Mutations in a nanobody designed against an Asp23/Gls24 family protein

The target is an Asp23/Gls24 family envelope stress response protein from Microbispora.

Target sequence: MSLPAERGTTTISERALTKIVERVVGEEEHVTEPPHVSASLSGMVAAVRCDVTIRYPSPVPRVADEIRERVRRRVRELTGVAVENVDIEVVGLVPEQRSGDERRRRPV

Starting nanobody, numbered sequentially along the chain: QVQLQESGGGLVQPGGSLRLSCAASGFTVGDSYLSWVRQAPGEGREWVSDIDDDVDLTFYADSVKGRFTIARDNVKNTLYLLMDSLKSDDTAVYYCARARRGGFGKNLGLIDHWGQGTQVTVSS

Co-folded model of the target and the binder:
Amino acid sequence: MSLPAERGTTTISERALTKIVERVVGEEEHVTEPPHVSASLSGMVAAVRCDVTIRYPSPVPRVADEIRERVRRRVRELTGVAVENVDIEVVGLVPEQRSGDERRRRPV
Amino acid sequence: QVQLQESGGGLVQPGGSLRLSCAASGFTVGDSYLSWVRQAPGEGREWVSDIDDDVDLTFYADSVKGRFTIARDNVKNTLYLLMDSLKSDDTAVYYCARARRGGFGKNLGLIDHWGQGTQVTVSS
């Protein structure tokens, strides 16, 4: 990952942090739609909220815990920011049958 | 109609450089999540790089980090991949791709439009 940079100190904005978290959450195989993420950043400490849509059947509490851990770890690795609060809201469930079955995938 | 047209591929020697272009129509490059994805002979598609839909945040696969640069030109509505220090392992068809808002680098299932691809061949 490369941040937009200038000479000297590189810092991250809330918008950039939001985009990083969106990317990290979206890499989760159980997430089936782009997540909605909001973040608040104070210094090098952040709190984030993620609205996710998850494939089912899935162990939802375990998937949510894995997403929280991945967000904390990856954000620290990529930016140095400590994410102290990661709220996950599951706003939708999508049947696994989408990957090989006739599906209504047309989002339009 | 959304369209993506790649160009700039070709034959190049190891250590060489190449610039791929992806001309977009039917949407604005500057507010879209865009990716380069490649497919070597006999292989599946491999994510290479992406750029976000807002703040020009860029990401690279470990295999290309430090050698490739993704960029966009909002005036020309064009996405680029600048490839330096090319190796034989970089030989592949390179695709320009657009993801749904919020985009996912390695999660290619969220790509909604693909270009037709441009061949890059690195050989001595």
């Amino acid at each position: 990952m490369s941040l937009p940079a200038e000479r000297g100190t590189t810092t991250i904005s809330e918008r950039a942090l939001t985009k990083i978290v969106e990317r990290v959450v979206g890499e989760e195989e159980h997430v089936t739609e782009p997540p909605h993420v909001s973040a608040s950043l104070s210094g090098m400490v952040a709190a984030v909220r993620c609205d996710v849509t998850i494939r089912y059947p899935s162990p939802v509490p375990r998937v949510a815990d894995e997403i929280r851990e991945r967000v904390r770890r990856r954000v620290r690795e990529l930016t140095g920011v400590a994410v102290e609060n990661v709220d996950i809201e599951v706003v939708g469930l999508v049947p696994e049958q989408r990957s090989g079955d006739e599906r209504r995938r047309r989002p339009v | 109609q959304v369209q993506l047209q790649e160009s700039g591929g070709g034959l190049v020697q190891p250590g060489g450089s190449l610039r791929l272009s992806c001309a977009a129509s039917g949407f604005t490059v500057g507010d879209s999540y865009l990716s380069w994805v490649r497919q070597a002979p006999g292989e599946g598609r491999e994510w290479v790089s992406d750029i976000d839909d807002d703040v020009d945040l860029t990401f690279y696969a470990d295999s290309v980090k430090g050698r490739f640069t993704i960029a966009r030109d909002n005036v020309k509505n064009t996405l680029y991949l600048l490839m330096d220090s090319l190796k034989s392992d970089d030989t592949a068809v390179y695709y320009c791709a657009r993801a749904r808002r919020g985009g996912f680098g390695k999660n290619l299932g969220l790509i909604d439009h693909w270009g037709q691809g441009t061949q890059v061949t690195v050989s001595s």

All structures and binding effects described here are model predictions, and experiments might show something different.

Round 1. Following p.Leu57Gln and p.Asn107Thr, predicted affinity falls sharply relative to the starting design. Before mutation, binder Leu57 in CDR2 rests against target Leu3 and Ile20, while Asn107 in CDR3 hydrogen-bonds to the backbone of target Gly26. The variant cannot be placed reliably on the target, and neither mutation can be blamed alone. The starting design remains the current lead.

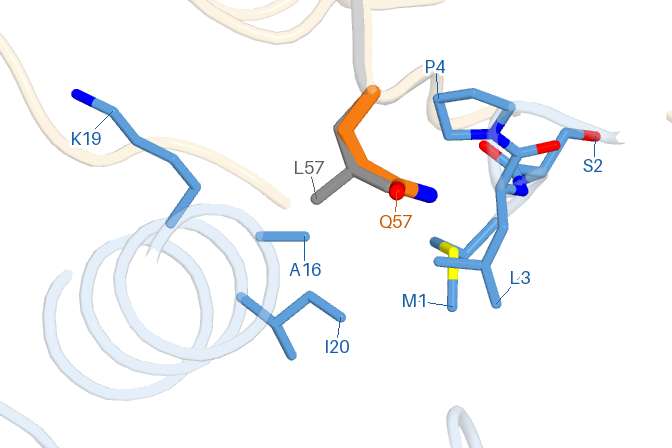
The p.Leu57Gln site, overlaid on the earlier pose, with the old side chain gray, the new one orange and target residues, including Leu3 and Ile20, blue. Dashes in these pictures mark polar contacts in a single prediction; the discussion ignores those that don't recur across predictions.

Round 2. Modelled engagement of the target by the p.Leu57Lys variant wanes. Its pose is uncertain, but lysine is plausibly a poor partner for the nonpolar target Leu3 and Ile20, as the polar glutamine may also be. The mutation is dropped.

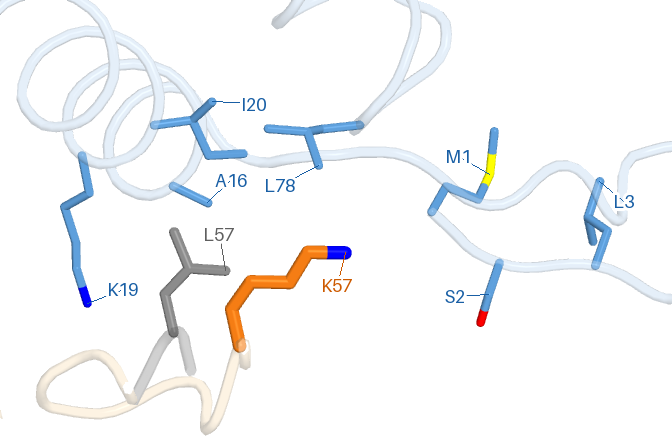
The p.Leu57Lys site with target Leu3, Ala16, Lys19 and Ile20.

Round 3. With p.Gly105Trp, the binder is predicted to bind about as tightly. Where the CDR3 glycine only grazes target Arg23, tryptophan lies against Arg23, Gly26 and Glu27. The pose shifts, bringing binder Phe104 onto target Thr32 and letting binder Lys106 hydrogen-bond to the target backbone at Gly26 and Glu28. These added contacts yield no net gain, and the current lead stands.

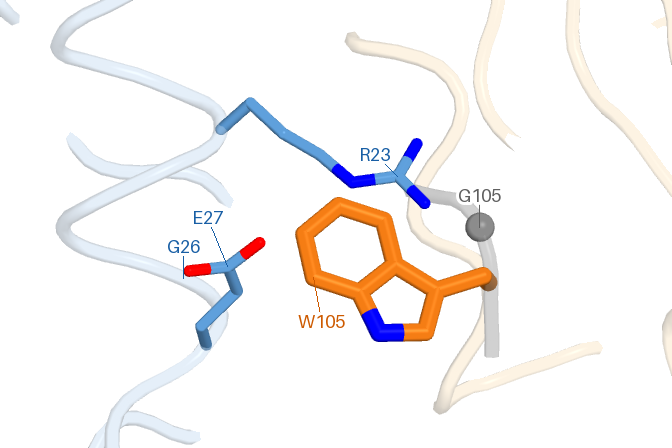
The p.Gly105Trp site with target Arg23, Gly26 and Glu27, the old binder overlaid on the new pose.

Round 4. Following p.Arg101Leu and p.Leu110Phe, both in CDR3, computed affinity increases. Binder Arg101 sits near the similarly charged target Lys19, whereas leucine meets target Pro34. At position 110, leucine contacts only target Glu33, but phenylalanine spans Gly26, Thr32, Glu33 and Pro34. Relief of repulsion and broader packing may both contribute, and the pair is carried forward.

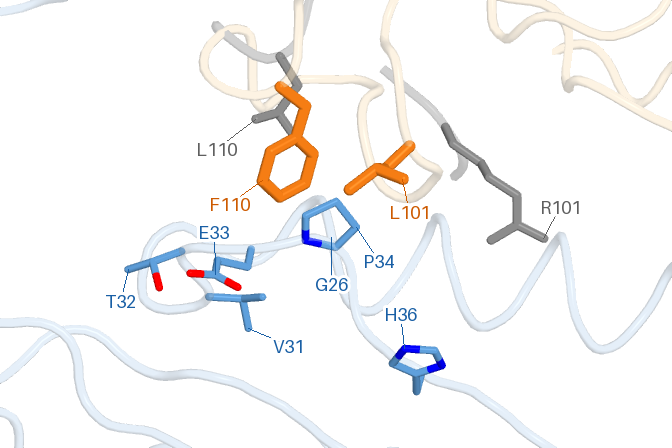
The p.Leu110Phe and p.Arg101Leu sites with target Gly26, Thr32, Glu33 and Pro34.

Round 5. Predicted engagement by the variant carrying p.Tyr33Asp, p.Asp53Gln, p.Gly105Asp and p.Phe110Leu wanes greatly. No dependable pose emerges. In the current lead, which is retained, CDR1 Tyr33 hydrogen-bonds to target Lys19 and Glu22, CDR2 Asp53 forms a salt bridge with that lysine, and binder Phe110 covers the target loop, while binder Gly105 has no stable partner. Changing three contacting side chains together probably accounts for the loss.

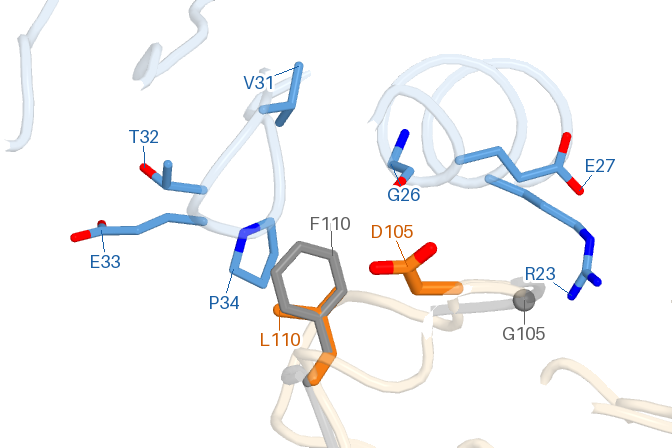
The p.Phe110Leu and p.Gly105Asp sites, overlaid on the earlier pose, with target Arg23, Gly26, Glu33 and Pro34.

Round 6. With p.Asp54Arg and p.Phe110Val, the binder is expected to bind less tightly. Asp54 in CDR2 forms a salt bridge with target Arg15, so arginine could turn attraction into repulsion, and valine offers less packing surface than phenylalanine. Both explanations are tentative because the pose is unresolved. Neither mutation is kept.

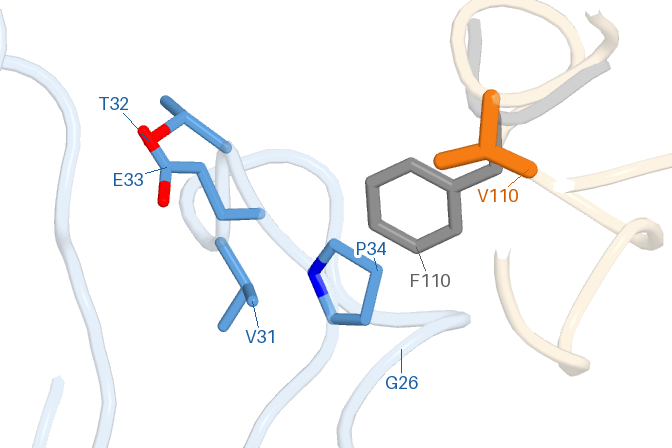
The p.Phe110Val site, overlaid on the earlier pose, with target Gly26 and Val31 through Pro34.

Round 7. Following p.Val55Ile, p.Arg100Lys, p.Leu101Pro and p.Lys106Ala, modelled affinity increases. In CDR2, Ile55 reaches target Lys19 as well as valine's partner, Ala16. In CDR3, Lys100 meets target Pro34 where arginine had no stable contact, Pro101 largely withdraws from that proline, and Ala106 brushes target Arg23 but no longer Glu27. Binder Asp52 gains packing and a salt bridge with target Lys19, binder Phe104 reaches target Gly26, and binder Phe110 leaves target Thr32. No single mutation can be credited, and all four enter the current lead.

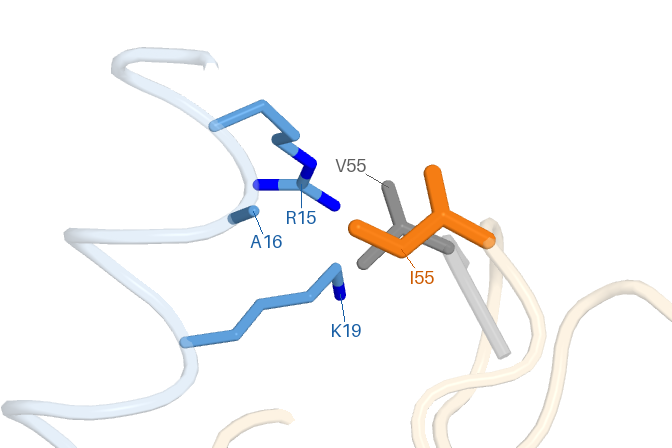
The p.Val55Ile site with target Arg15, Ala16 and Lys19.

Round 8. Computed engagement by the p.Ile55Val revertant persists essentially unchanged. Valine keeps target Ala16 but loses Lys19, and the salt bridge from binder Asp52 also disappears. Neither isoleucine nor that bridge therefore seems necessary for the preceding gain. The current lead keeps Ile55.

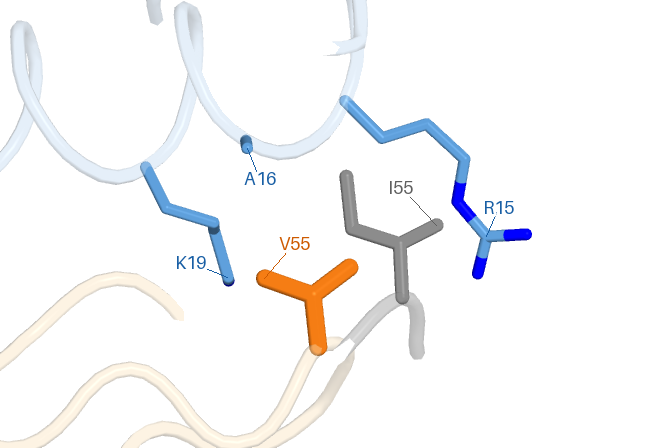
The p.Ile55Val site with target Arg15, Ala16 and Lys19.

Round 9. With p.Asp54Tyr and p.Phe59Arg, the binder is predicted to bind far less tightly. Tyrosine removes the charge that pairs with target Arg15, and arginine replaces a CDR2 ring lying against target Arg23. Although no reliable pose is available, both changes plausibly make CDR2 a poorer match for this basic helix. Both are discarded.

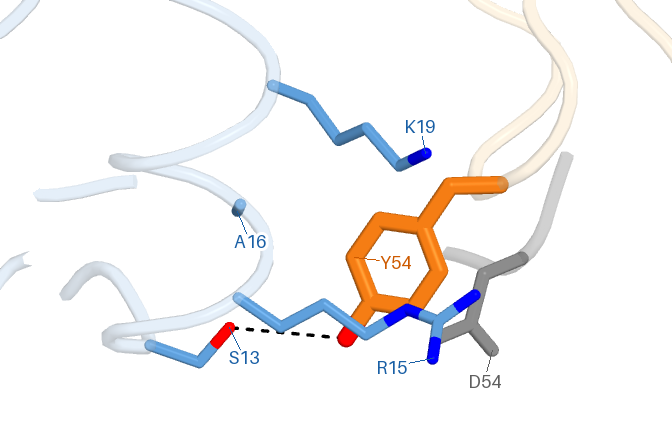
The p.Asp54Tyr site with target Ser13, Arg15, Ala16 and Lys19.

Round 10. Following p.Asp54Leu, p.Phe59Tyr, p.Gly102Val and p.Phe110Leu, predicted affinity decreases steeply. The variant lacks the acid facing target Arg15 and the ring covering target Gly26, Glu33 and Pro34. It also adds a hydroxyl to the ring at target Arg23 and bulk where glycine skims target Glu22, Pro34 and Pro35. Its placement is uncertain and the effects are inseparable, and the current lead stays.

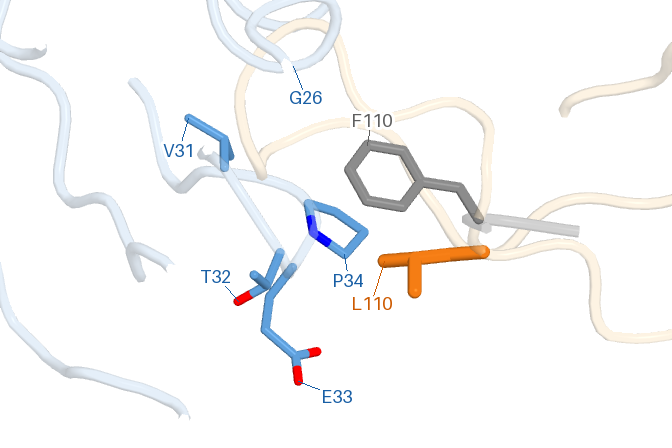
The p.Phe110Leu site, overlaid on the earlier pose, with target Gly26, Glu33 and Pro34.

Round 11. Modelled engagement by the p.Gly102Lys variant wanes. Lysine replaces glycine's glancing contacts with a salt bridge to target Glu22, but the binder's framework Trp47 loses its packing against target Arg23. An exposed ion pair often contributes little, and here it may not repay the loss of glycine's flexibility in CDR3. Glycine is retained.

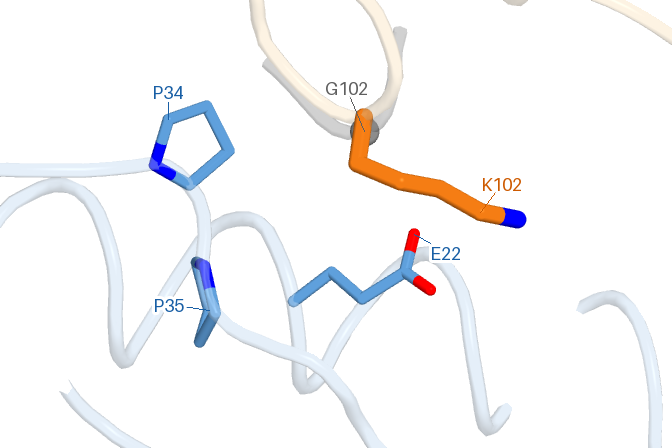
The p.Gly102Lys site with target Glu22, Pro34 and Pro35.

Round 12. With p.Gly103Val, the binder is expected to bind less tightly. Valine makes fuller contact with target Pro34 than glycine does, yet binder Phe104 parts from target Gly26 and Glu27. The branched side chain may restrict the shape of CDR3, and it is not adopted.

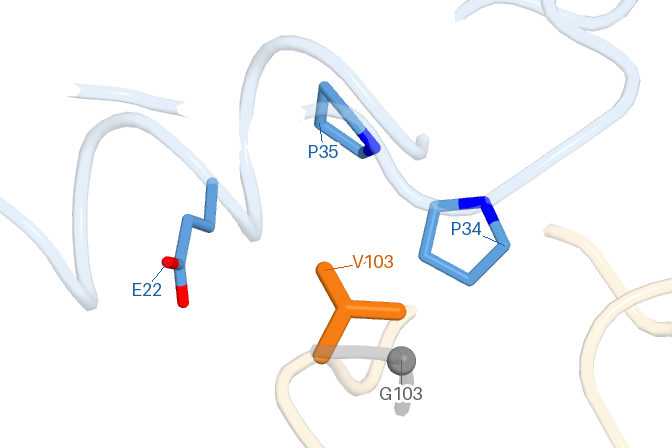
The p.Gly103Val site with target Glu22, Pro34 and Pro35.

Round 13. Following p.Asp112Glu, computed affinity increases greatly. Neither acid at this CDR3 position contacts the target consistently, so direct contacts do not explain the result. Elsewhere, binder Phe104 moves from target Gly26 and Glu27 to Glu22, while target Val31 gains a backbone hydrogen bond with binder Asn107 and packing from binder Phe110. The longer side chain may act by reseating CDR3. This variant becomes the current lead.

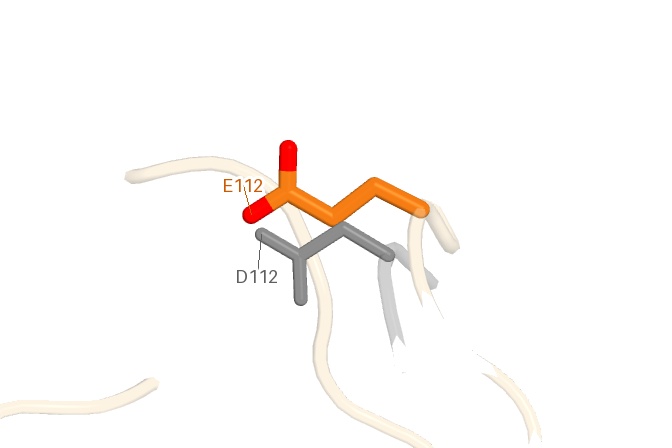
The p.Asp112Glu site, with no target residue near enough to be drawn.

Round 14. Predicted engagement by the p.Gly102Phe variant wanes sharply. The ring only grazes target Glu22 and Pro34. Meanwhile, binder Tyr33 and Phe104 lose their contacts with that glutamate, and binder Phe110 leaves target Val31. Together with the lysine and valine variants, this suggests that position 102 accommodates side chains poorly. The current lead is unchanged.

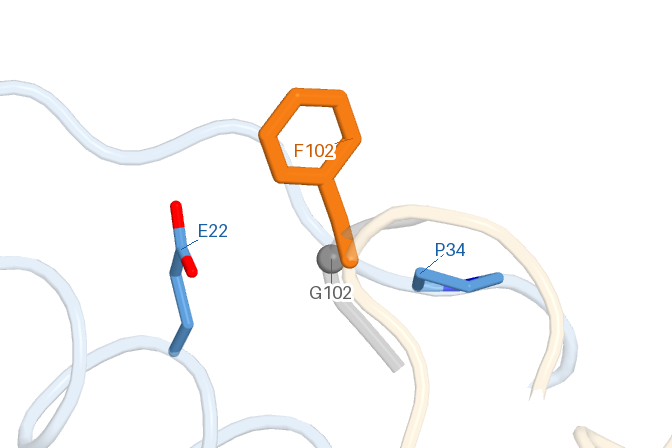
The p.Gly102Phe site with target Glu22 and Pro34.

Round 15. With p.Thr58Val, the binder is modelled to bind about as tightly. The CDR2 threonine has no lasting contact in the current lead, whereas valine forms a backbone-to-backbone hydrogen bond with target Ser2. A bond so near the chain end may be too mobile to matter, and threonine stays.

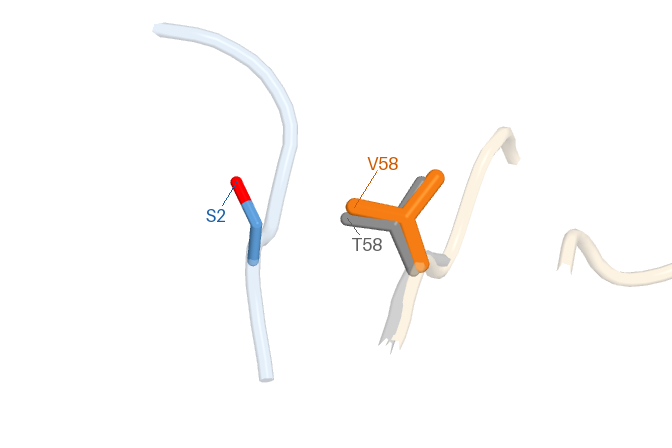
The p.Thr58Val site with target Ser2.

Round 16. Following p.Ile55Phe, p.Phe59Trp, p.Lys100Leu and p.Phe104Tyr, predicted affinity decreases. Binder Phe55 adds contact with target Arg15, Trp59 stays on target Arg23, and Tyr104 adds a hydrogen bond to the backbone of target Lys19. However, binder Leu100 keeps target Pro34 without lysine's salt bridge to Glu33, and binder Asp52 separates from target Lys19. The lost charge pairs may outweigh the additions, though round 8 suggests that the Asp52 bridge matters little alone. None of the four is kept.

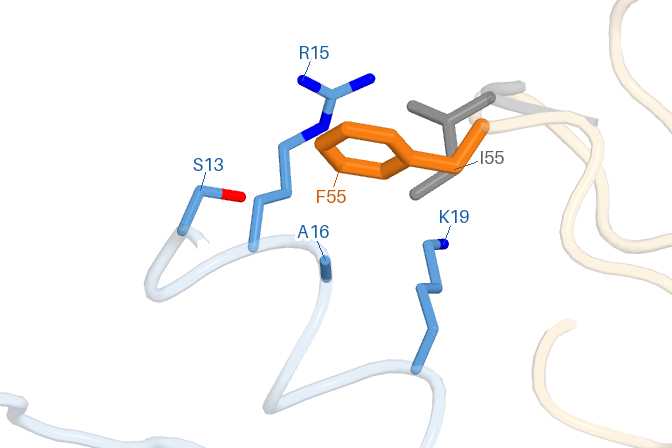
The p.Ile55Phe site with target Ser13, Arg15, Ala16 and Lys19.

Round 17. Computed engagement by the p.Asp50Lys variant wanes severely. Asp50 in CDR2 forms a salt bridge with target Arg23, and reversing its charge leaves no trustworthy pose. Repulsion from that arginine is the likely cause, and aspartate is retained.

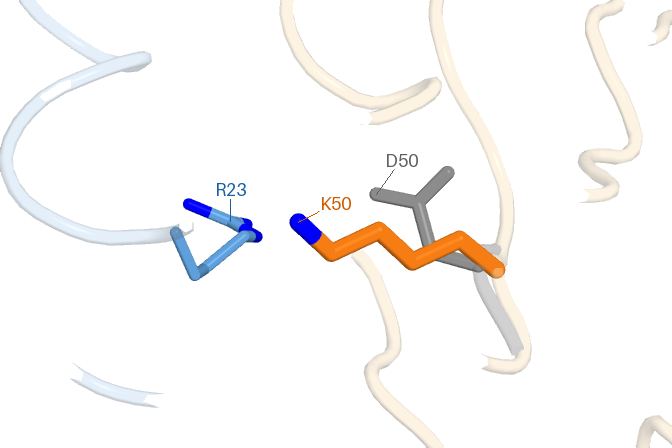
The p.Asp50Lys site, overlaid on the earlier pose, with target Arg23.

Round 18. With p.Tyr33Phe, the binder is predicted to bind less tightly. Without its hydroxyl, the ring loses the hydrogen bonds to target Lys19 and Glu22 and merely brushes the lysine. Binder Phe104 slips from target Glu22 back to Gly26 and Glu27, and binder Asn107 and Phe110 release target Val31. The hydroxyl thus seems to help position the wider interface, and tyrosine stays.

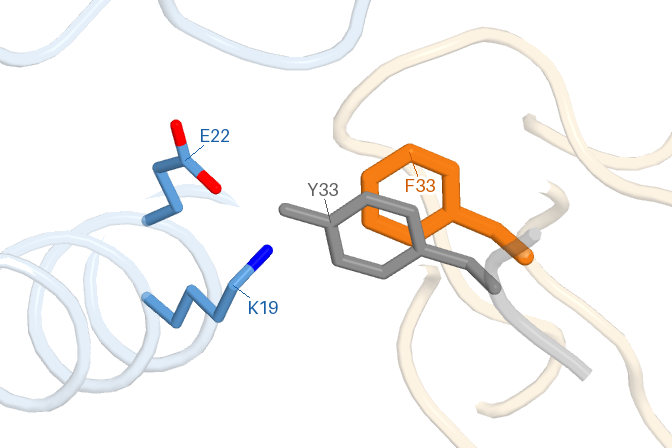
The p.Tyr33Phe site with target Lys19 and Glu22.

The best design overall comes from round 13 and carries p.Val55Ile, p.Arg100Lys, p.Arg101Pro, p.Lys106Ala, p.Leu110Phe and p.Asp112Glu. Its interface is modelled with confidence, and its predicted binding is far stronger than that of the starting design.

Final sequence: QVQLQESGGGLVQPGGSLRLSCAASGFTVGDSYLSWVRQAPGEGREWVSDIDDDIDLTFYADSVKGRFTIARDNVKNTLYLLMDSLKSDDTAVYYCARAKPGGFGANLGFIEHWGQGTQVTVSS

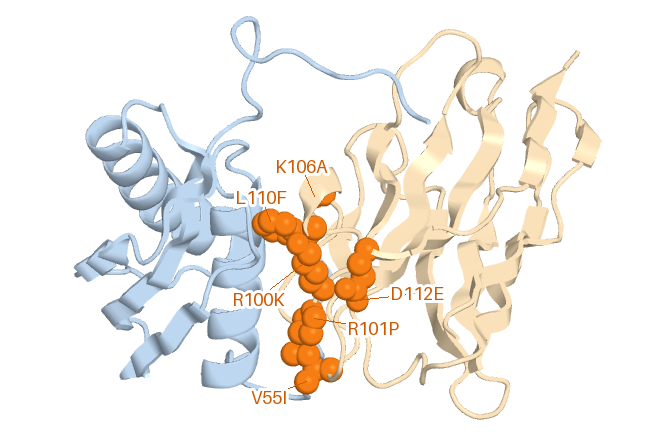
The whole final complex, with the target pale blue, the binder pale orange and side chains that differ from the start as orange spheres.

Against this target, the predictions favor an acidic CDR2 facing the basic helix: binder Asp50 pairs with target Arg23, Asp52 and Asp53 with target Lys19, and Asp54 with target Arg15. Nonpolar packing surrounds these pairs, supplied by binder Trp47, Phe59, Leu57 and either valine or isoleucine at position 55. Binder position 33 is best served by tyrosine, whose hydroxyl reaches target Lys19 and Glu22.

In CDR3, the predictions favor glycine at 102 and 103 and glutamate at 112, the last apparently acting indirectly. The favored design also places Phe104 against the target helix, Asn107 against the target backbone, and Lys100 and Phe110 against the target loop at Glu33 and Pro34, with an uncharged residue at 101, although none of these is tested alone. The changes to avoid are added positive charge in CDR2, loss of the Tyr33 hydroxyl, bulk at the two glycines and, probably, a smaller side chain at 110. An added contact is not enough by itself to improve predicted binding, especially when it displaces others.